Mutating a nanobody against a winged helix-turn-helix domain

The starting design is a nanobody that sits with all three CDR loops against a winged helix-turn-helix domain-containing protein from Nonomuraea, on a site made mostly of loops. The structures and binding effects are all computed rather than measured, and could be mistaken. Residues are numbered sequentially along each chain, not by an antibody scheme.

Target: MADLDRRKPLWPQIFEDIKGQIERGELAPGDRVPGIHAIMSTYGVTNSTAQKALKALKEGGWAEGWSGSGTFVVEHPPIEPAE

Starting nanobody: QVQLVESGGGLVQAGGSLRLSCAASRRTDSGYAMAWFRQAPGKEREFVAKISWSGRSITYGDSVKGRFTISRDKGKNTVYLQMDSLKPEDTAVYYCAAQEGLFSDNDPSVFQYWGQGTQVTVSS

Computed backbone of the complex, before any changes:
């Protein structure tokens, strides 16, 4: 996983890392994104930081939660043509 | 609480083939990237192969590239490892593992769920 710059806010970096995977097609519709605990343990961050990163993915239209099942890449993420 | 069960291990002659299976216990345990690791006596656990749920991302360890193929059947919630051109060096316990998301680091620590392992022995 990419190293975080701990001198800067952490959740946007986690958000961009996962968003980038979706944009590149490495994560595709139906794949899980990491849940809160997976983010916390893998990136070494707090629950609050992990929640913010996941919230950003959901609000941005990249992922959606399924009650009791986890968080998944949406069917039609907002992938832009190469700019 | 994903439970993973490996099967298909056994004894095979060098140059032969074997197919391993890893089943998730519940059909609702979808969306996970699944991987194979192996551990020979006296050696560290080695990454073998990984496949995302969608199948869009597949990665192999250098020692098995070109000989092993990972695939999955979403309907059975099962991942397979086809092992061809087997060598005595492939002798190991093979473990199935699952992770949420898709981490580029294939260290065992980024996998949340593990099977019990199945023995593969390749005779010369």
């Amino acid at each position: 996983m990419a190293d975080l710059d701990r001198r800067k806010p952490l959740w946007p970096q986690i958000f961009e890392d996962i968003k980038g995977q979706i944009e590149r097609g490495e994560l595709a519709p139906g794949d899980r994104v990491p849940g809160i605990h997976a983010i916390m343990s893998t990136y070494g961050v707090t629950n609050s930081t992990a929640q913010k990163a996941l919230k950003a993915l959901k609000e941005g239209g990249w992922a959606e939660g399924w009650s009791g099942s986890g968080t998944f890449v949406v069917e039609h993420p907002p992938i832009e043509p190469a700019e | 609480q994903v439970q993973l069960v490996e099967s298909g291990g056994g004894l095979v002659q060098a140059g032969g083939s074997l197919r391993l299976s890893c089943a998730a216990s519940r059909r609702t345990d979808s969306g996970y990237a699944m991987a194979w690791f192996r551990q020979a006596p006296g050696k560290e656990r080695e990454f073998v192969a990984k496949i995302s749920w969608s199948g869009r991302s597949i990665t192999y360890g250098d020692s098995v590239k070109g000989r092993f193929t990972i695939s999955r059947d979403k309907g059975k919630n099962t991942v397979y490892l086809q092992m061809d051109s087997l060598k005595p060096e492939d002798t190991a316990v093979y473990y199935c593992a699952a992770q949420e998301g898709l981490f580029s680091d294939n260290d065992p620590s980024v996998f949340q769920y593990w099977g019990q392992g199945t023995q593969v022995t390749v005779s010369s």

In CDR1, S30 and G31 hydrogen-bond through their backbones to target R32, and Y32 packs against it. In CDR2, W53 and S54 meet target D31, while R56 rests on target A28. CDR3 runs from E100, bonded to the backbone of target G35, to S104, bonded to that of target M1. Each round mutates one nanobody residue in the best design so far, called the reference.

Round 1 makes G31R in CDR1, where the glycine forms a backbone-to-backbone hydrogen bond with target R32. Predicted binding is essentially unchanged, and the reference stays. The arginine bonds to the backbone of target G30 and lies against target W66 and F72, while nanobody E100 gains packing on target R32 and A38. However, the glycine's bond disappears, as does the backbone bond from nanobody W53 to target D31. Gains and losses probably cancel.

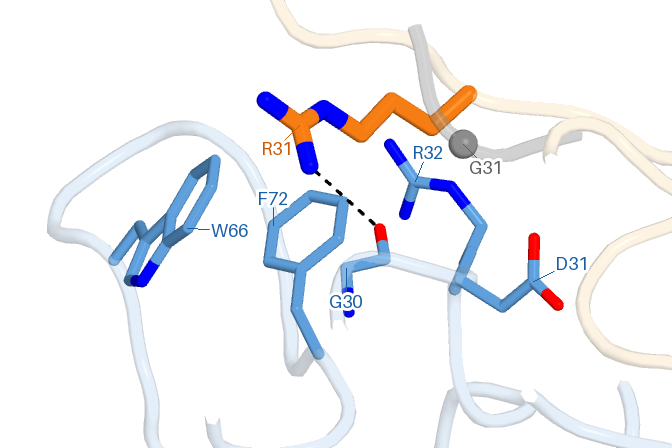
G31R near target G30, R32, W66 and F72, with the old side chain gray, the new one orange and target residues blue. Each close-up shows one of several predicted models, with close polar atoms joined by dashes; only those that persist from model to model count as bonds in the text.

Round 2 tries D105E, at a CDR3 aspartate with no lasting target contact. The calculation has no real preference, so D105 remains. The longer glutamate reaches the backbone of target A2, but a hydrogen bond to an exposed chain end may be worth little more than one to water.

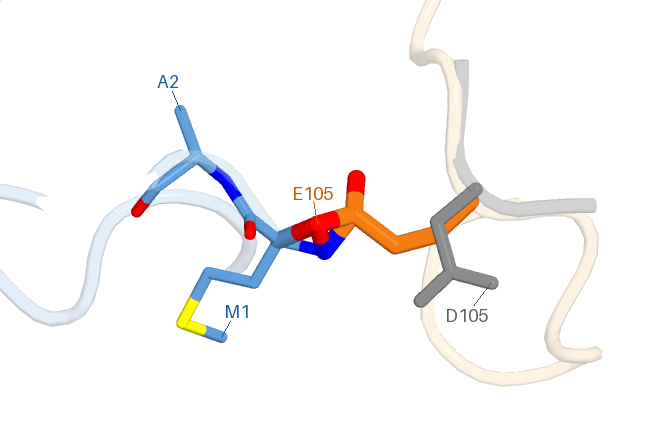
D105E beside target M1 and A2.

Round 3 introduces L102F in CDR3. The leucine packs against target E26 and L27, and its backbone bonds to target Q21. The mutant is predicted to bind more tightly and becomes the reference. Phenylalanine keeps the Q21 bond and the L27 contact. Elsewhere, nanobody S57 now bonds to the backbone of target E26, and nanobody E100 packs on target R32 and forms a salt bridge with it. The rigid ring may seat the loops so that these polar groups line up.

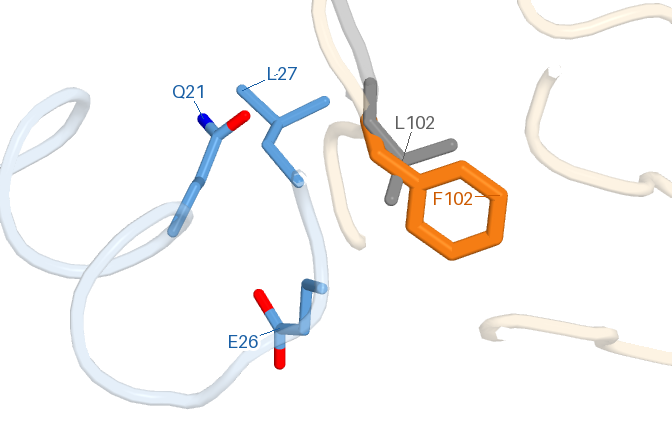
L102F with target Q21, E26 and L27.

In round 4, S104L replaces a CDR3 serine that now only grazes target M1. Affinity is expected to fall sharply, and serine is kept. No reliable binding arrangement emerges for the mutant. So faint a contact cannot explain the result, but the loop may need a small or polar residue here to hold its shape.

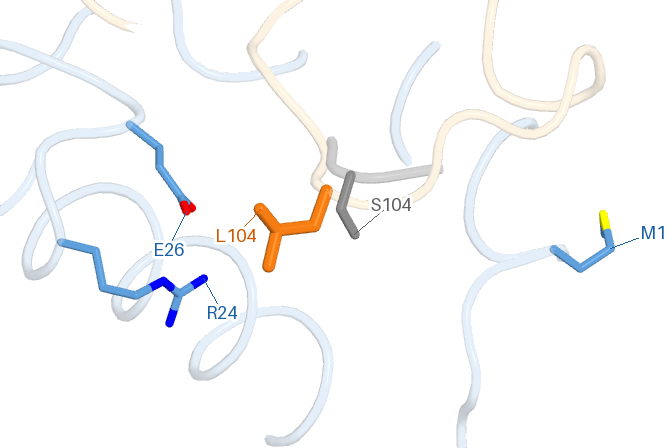
S104L near target M1, R24 and E26.

Round 5 moves to CDR2 with S57V. The serine rests on target E26 and hydrogen-bonds to its backbone. Predicted binding is weaker, and the mutation is dropped. Valine, which has no hydroxyl, only brushes target G25 and E26. Nanobody S54 also loses its bonds to target D31, and E100 its packing on target R32, although nanobody Y32 gains a bond to that arginine. The serine's hydroxyl plausibly helps keep CDR2 in place.

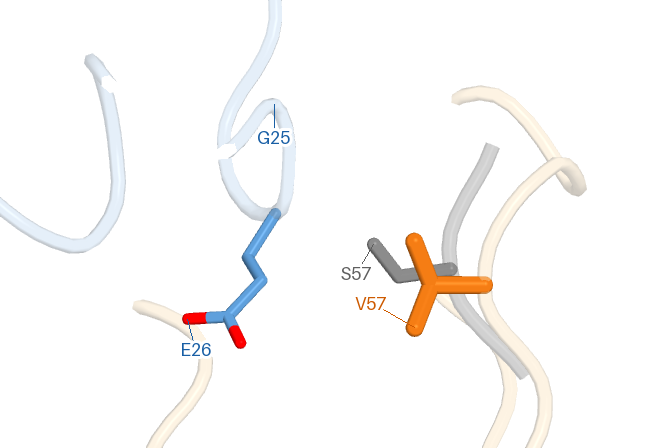
S57V next to target G25 and E26.

Round 6 tests F102G, removing the ring that lies on target L27 from the residue whose backbone bonds to target Q21. This is strongly disfavored by the calculation, so F102 stays. The mutant cannot be placed on the target with confidence. Glycine offers no side chain to pack and makes the backbone more flexible, and either could unsettle CDR3.

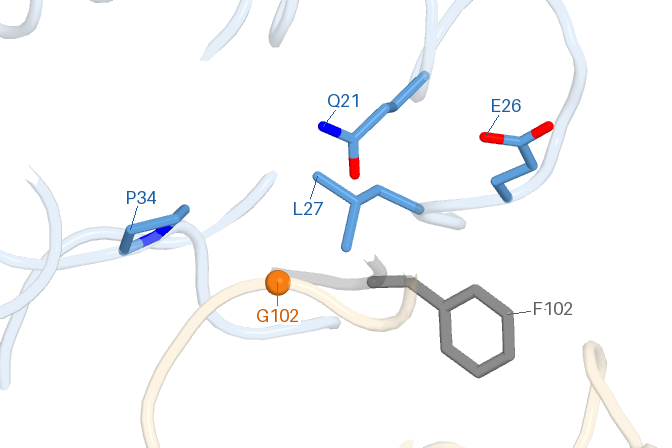
F102G among target Q21, E26, L27 and P34.

Round 7 makes G101P, at a CDR3 glycine whose backbone pairs with that of target R32. The mutant is predicted to bind far more weakly and is set aside. It has no dependable modelled position. Proline adds bulk, lacks an amide hydrogen and restricts backbone angles, so it probably cannot follow the glycine's close path along the target.

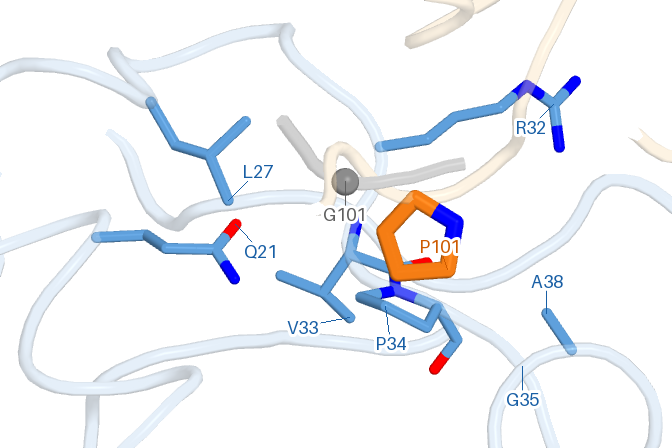
G101P laid onto the reference pose, with target R32, V33, P34 and G35.

Round 8 brings F103S to CDR3, where the phenylalanine packs against target M1, P34, T42 and Y43. The mutation is expected to enhance affinity, and this design, with both F102 and S103, becomes the reference. Serine makes only glancing contact with target T42, so the contacts do not account for the gain. Perhaps the ring fits at the cost of straining the loop. A side chain that touches many residues is not necessarily helping.

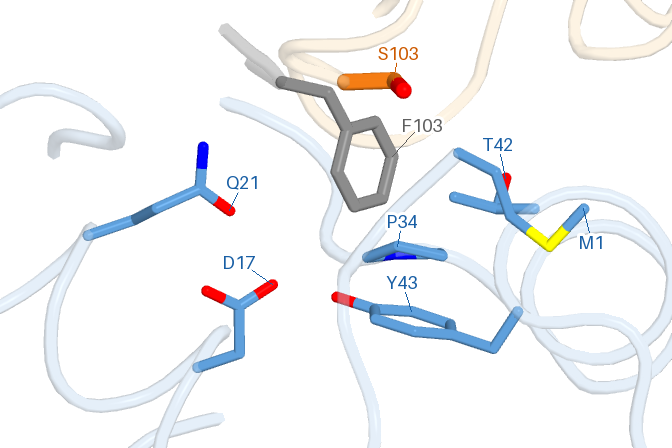
F103S with target M1, P34, T42 and Y43.

Round 9 examines F102M. In the current reference, the phenylalanine's one steady contact is its backbone bond to target Q21. Predicted binding is much weaker, and phenylalanine is retained. Methionine keeps that bond and even packs on target L27, which leaves the loss unexplained by contacts. Since phenylalanine also outperforms leucine and glycine, the position may reward rigid bulk more than hydrophobicity alone.

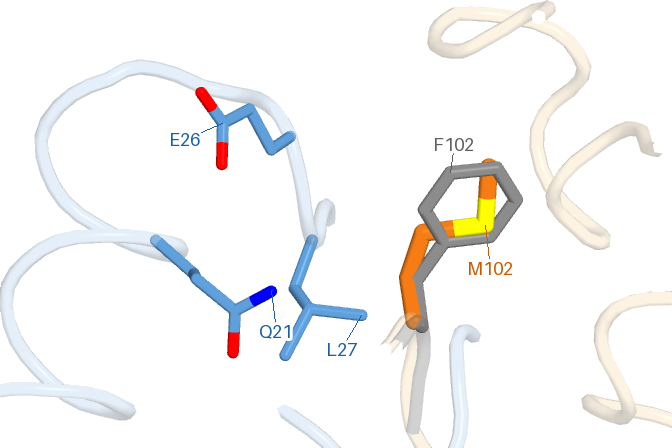
F102M beside target Q21, E26 and L27.

Round 10 applies G31S to the CDR1 glycine paired with the backbone of target R32. The change is computed to be highly unfavorable, and glycine stays. No convincing complex is found. Simple crowding is a doubtful explanation, because the larger arginine is tolerated in the starting design. Serine may disturb the backbone without reaching far enough to make compensating contacts.

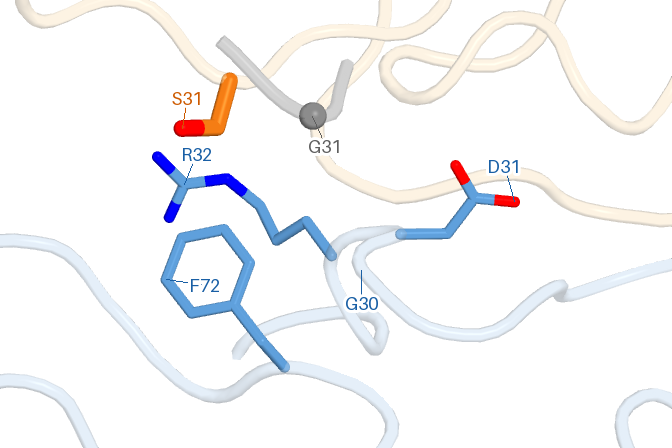
G31S near target G30, D31, R32 and F72.

Round 11 makes T28A in CDR1, where the threonine's backbone bonds to target R32. Expected affinity hardly moves, and the reference is unchanged. Alanine is left only just touching R32, which suggests that this bond at the edge of the interface contributes little.

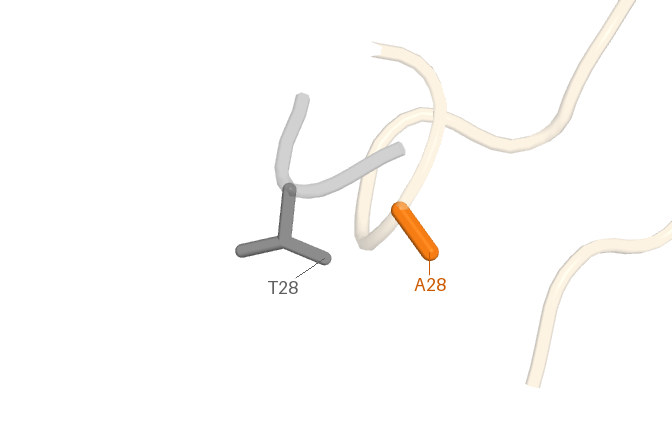
T28A, with no target residue close enough to be drawn.

Round 12 tries V110L, at a CDR3 valine resting on target T42. The two designs are predicted to bind about equally well, so valine remains. Leucine rests on the neighboring target S41 instead, and nanobody W53 loses its packing on target D31. This helical surface seems to accept either aliphatic side chain.

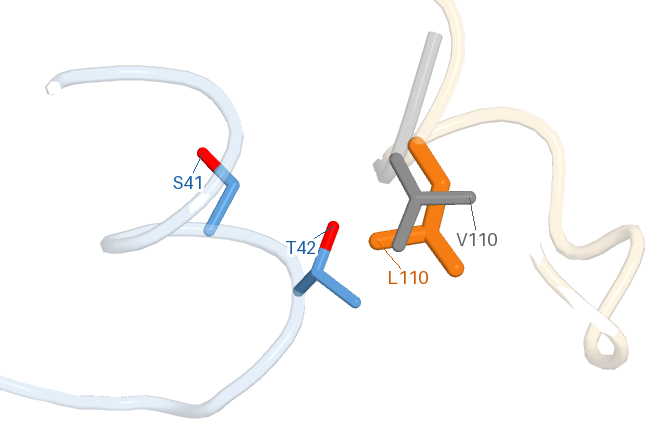
V110L against target S41 and T42.

In round 13, Y32L replaces the CDR1 tyrosine that packs on target R32. The mutation is expected to reduce affinity and is not kept. Leucine still touches the arginine, but nanobody E100 loses its salt bridge to it, while gaining packing on target A38. A flat aromatic ring suits arginine's charged group and may hold it where the glutamate can reach.

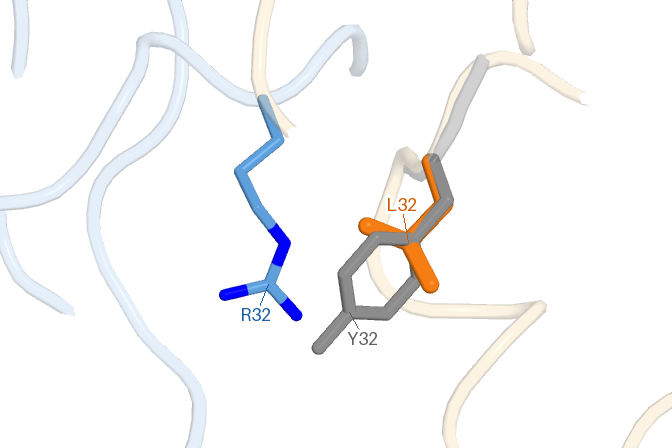
Y32L beside target R32.

Round 14 tests G31Q, again at the glycine bonded to the backbone of target R32. The calculation strongly disfavors it, and G31 stays. Glutamine preserves that bond, adds one to the backbone of target G30 and packs on target F72, while nanobody E100 meets target A38. Yet the W53 backbone bond to target D31 and the E100 salt bridge to target R32 both vanish. Arginine also costs the W53 bond, but in a design with no such salt bridge to lose, which may explain its milder effect.

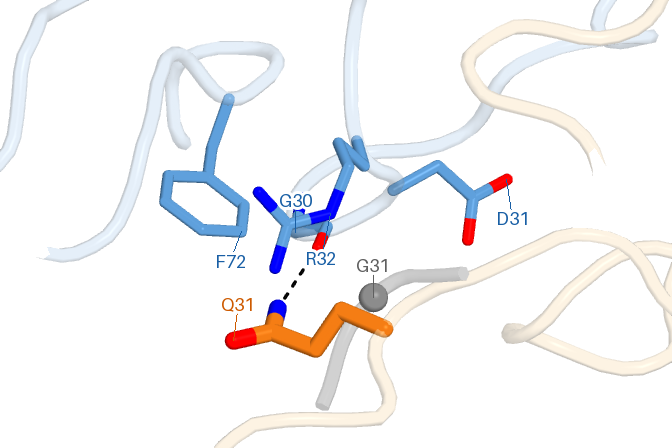
G31Q with target G30, D31, R32 and F72.

Round 15 introduces G101N at the CDR3 glycine that pairs with target R32. Predicted binding is far weaker, so glycine is kept. The mutant finds no trustworthy placement. Asparagine can often adopt glycine-like backbone angles, so the likelier problem is a lack of room for its side chain.

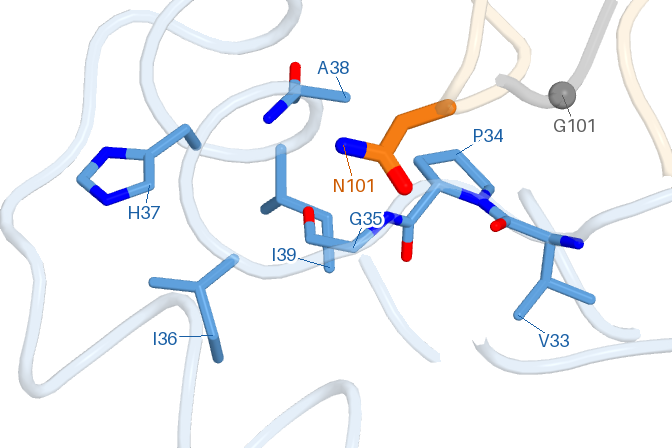
G101N superimposed on the reference pose, near target P34, G35, A38 and I39.

Round 16 makes G101E, at the same backbone contact with target R32. A large loss of affinity is predicted, and the reference stands. Again the complex cannot be modelled with confidence. Proline, asparagine and glutamate differ widely in chemistry yet fare alike, suggesting that this close approach leaves space only for glycine.

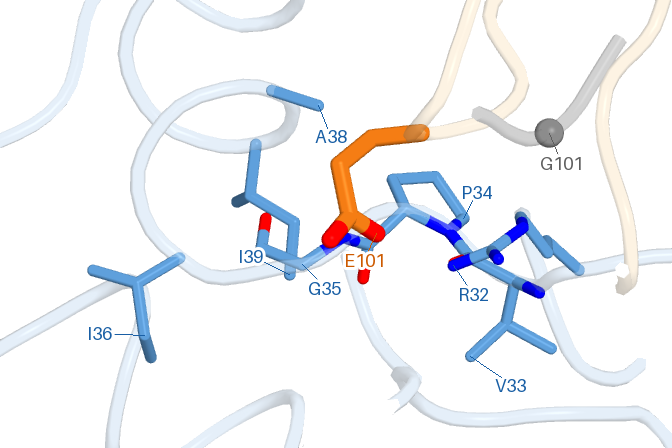
G101E overlaid on the reference pose, near target R32, P34, G35 and A38.

Round 17 applies W53D in CDR2. The tryptophan covers target G30 and D31, and its backbone bonds to D31. This mutant is predicted to bind much more weakly, and tryptophan remains. No clear binding mode emerges. Aspartate gives up a broad packing surface and brings a negative charge toward target D31, both likely penalties.

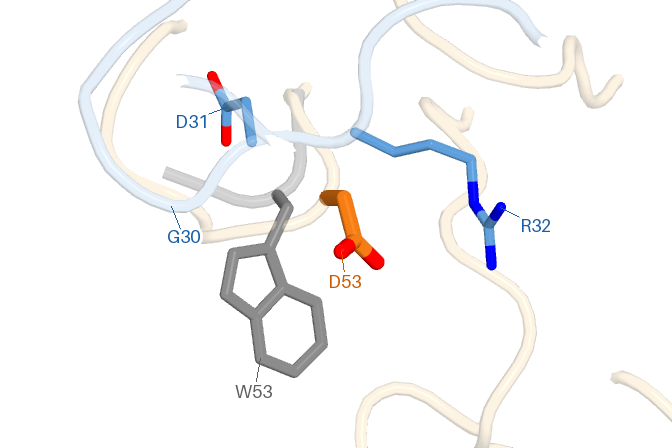
W53D next to target G30, D31 and R32.

The best design overall is the round 8 reference, carrying L102F and F103S. It is predicted to bind far more tightly than the starting design, with moderate confidence in the modelled interface.

Final nanobody: QVQLVESGGGLVQAGGSLRLSCAASRRTDSGYAMAWFRQAPGKEREFVAKISWSGRSITYGDSVKGRFTISRDKGKNTVYLQMDSLKPEDTAVYYCAAQEGFSSDNDPSVFQYWGQGTQVTVSS

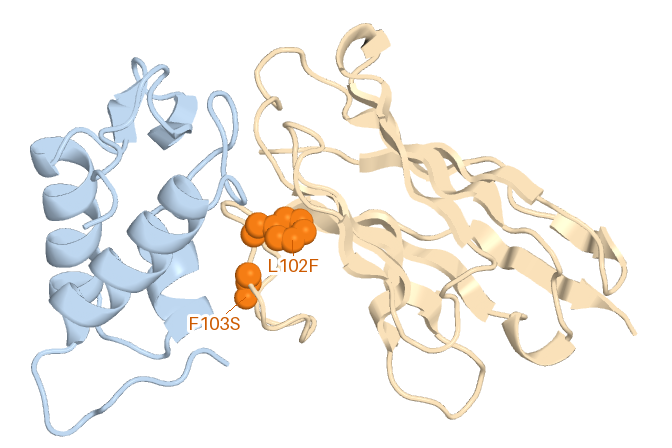
The whole final complex, with the target pale blue, the nanobody pale orange and the side chains changed by L102F and F103S as orange spheres.

For this target, the predictions favor a binder that follows the loop around target D31 and R32 closely. On the nanobody, that means glycines at 31 and 101 for backbone pairing, an aromatic Y32 and an acidic E100 to engage the arginine, and a broad W53 over target G30 and D31. They also favor serine's hydroxyl at 57 for the backbone of target E26, a rigid phenylalanine at 102 near target Q21, and small polar serines at 103 and 104. Nanobody positions 28, 105 and 110 tolerate the modest changes tried. The calculations argue against side chains at 101, serine or glutamine at 31, glycine or methionine at 102, an acid at 53, hydrophobic bulk at 103 or 104, and new contacts gained at the expense of those around target D31 and R32.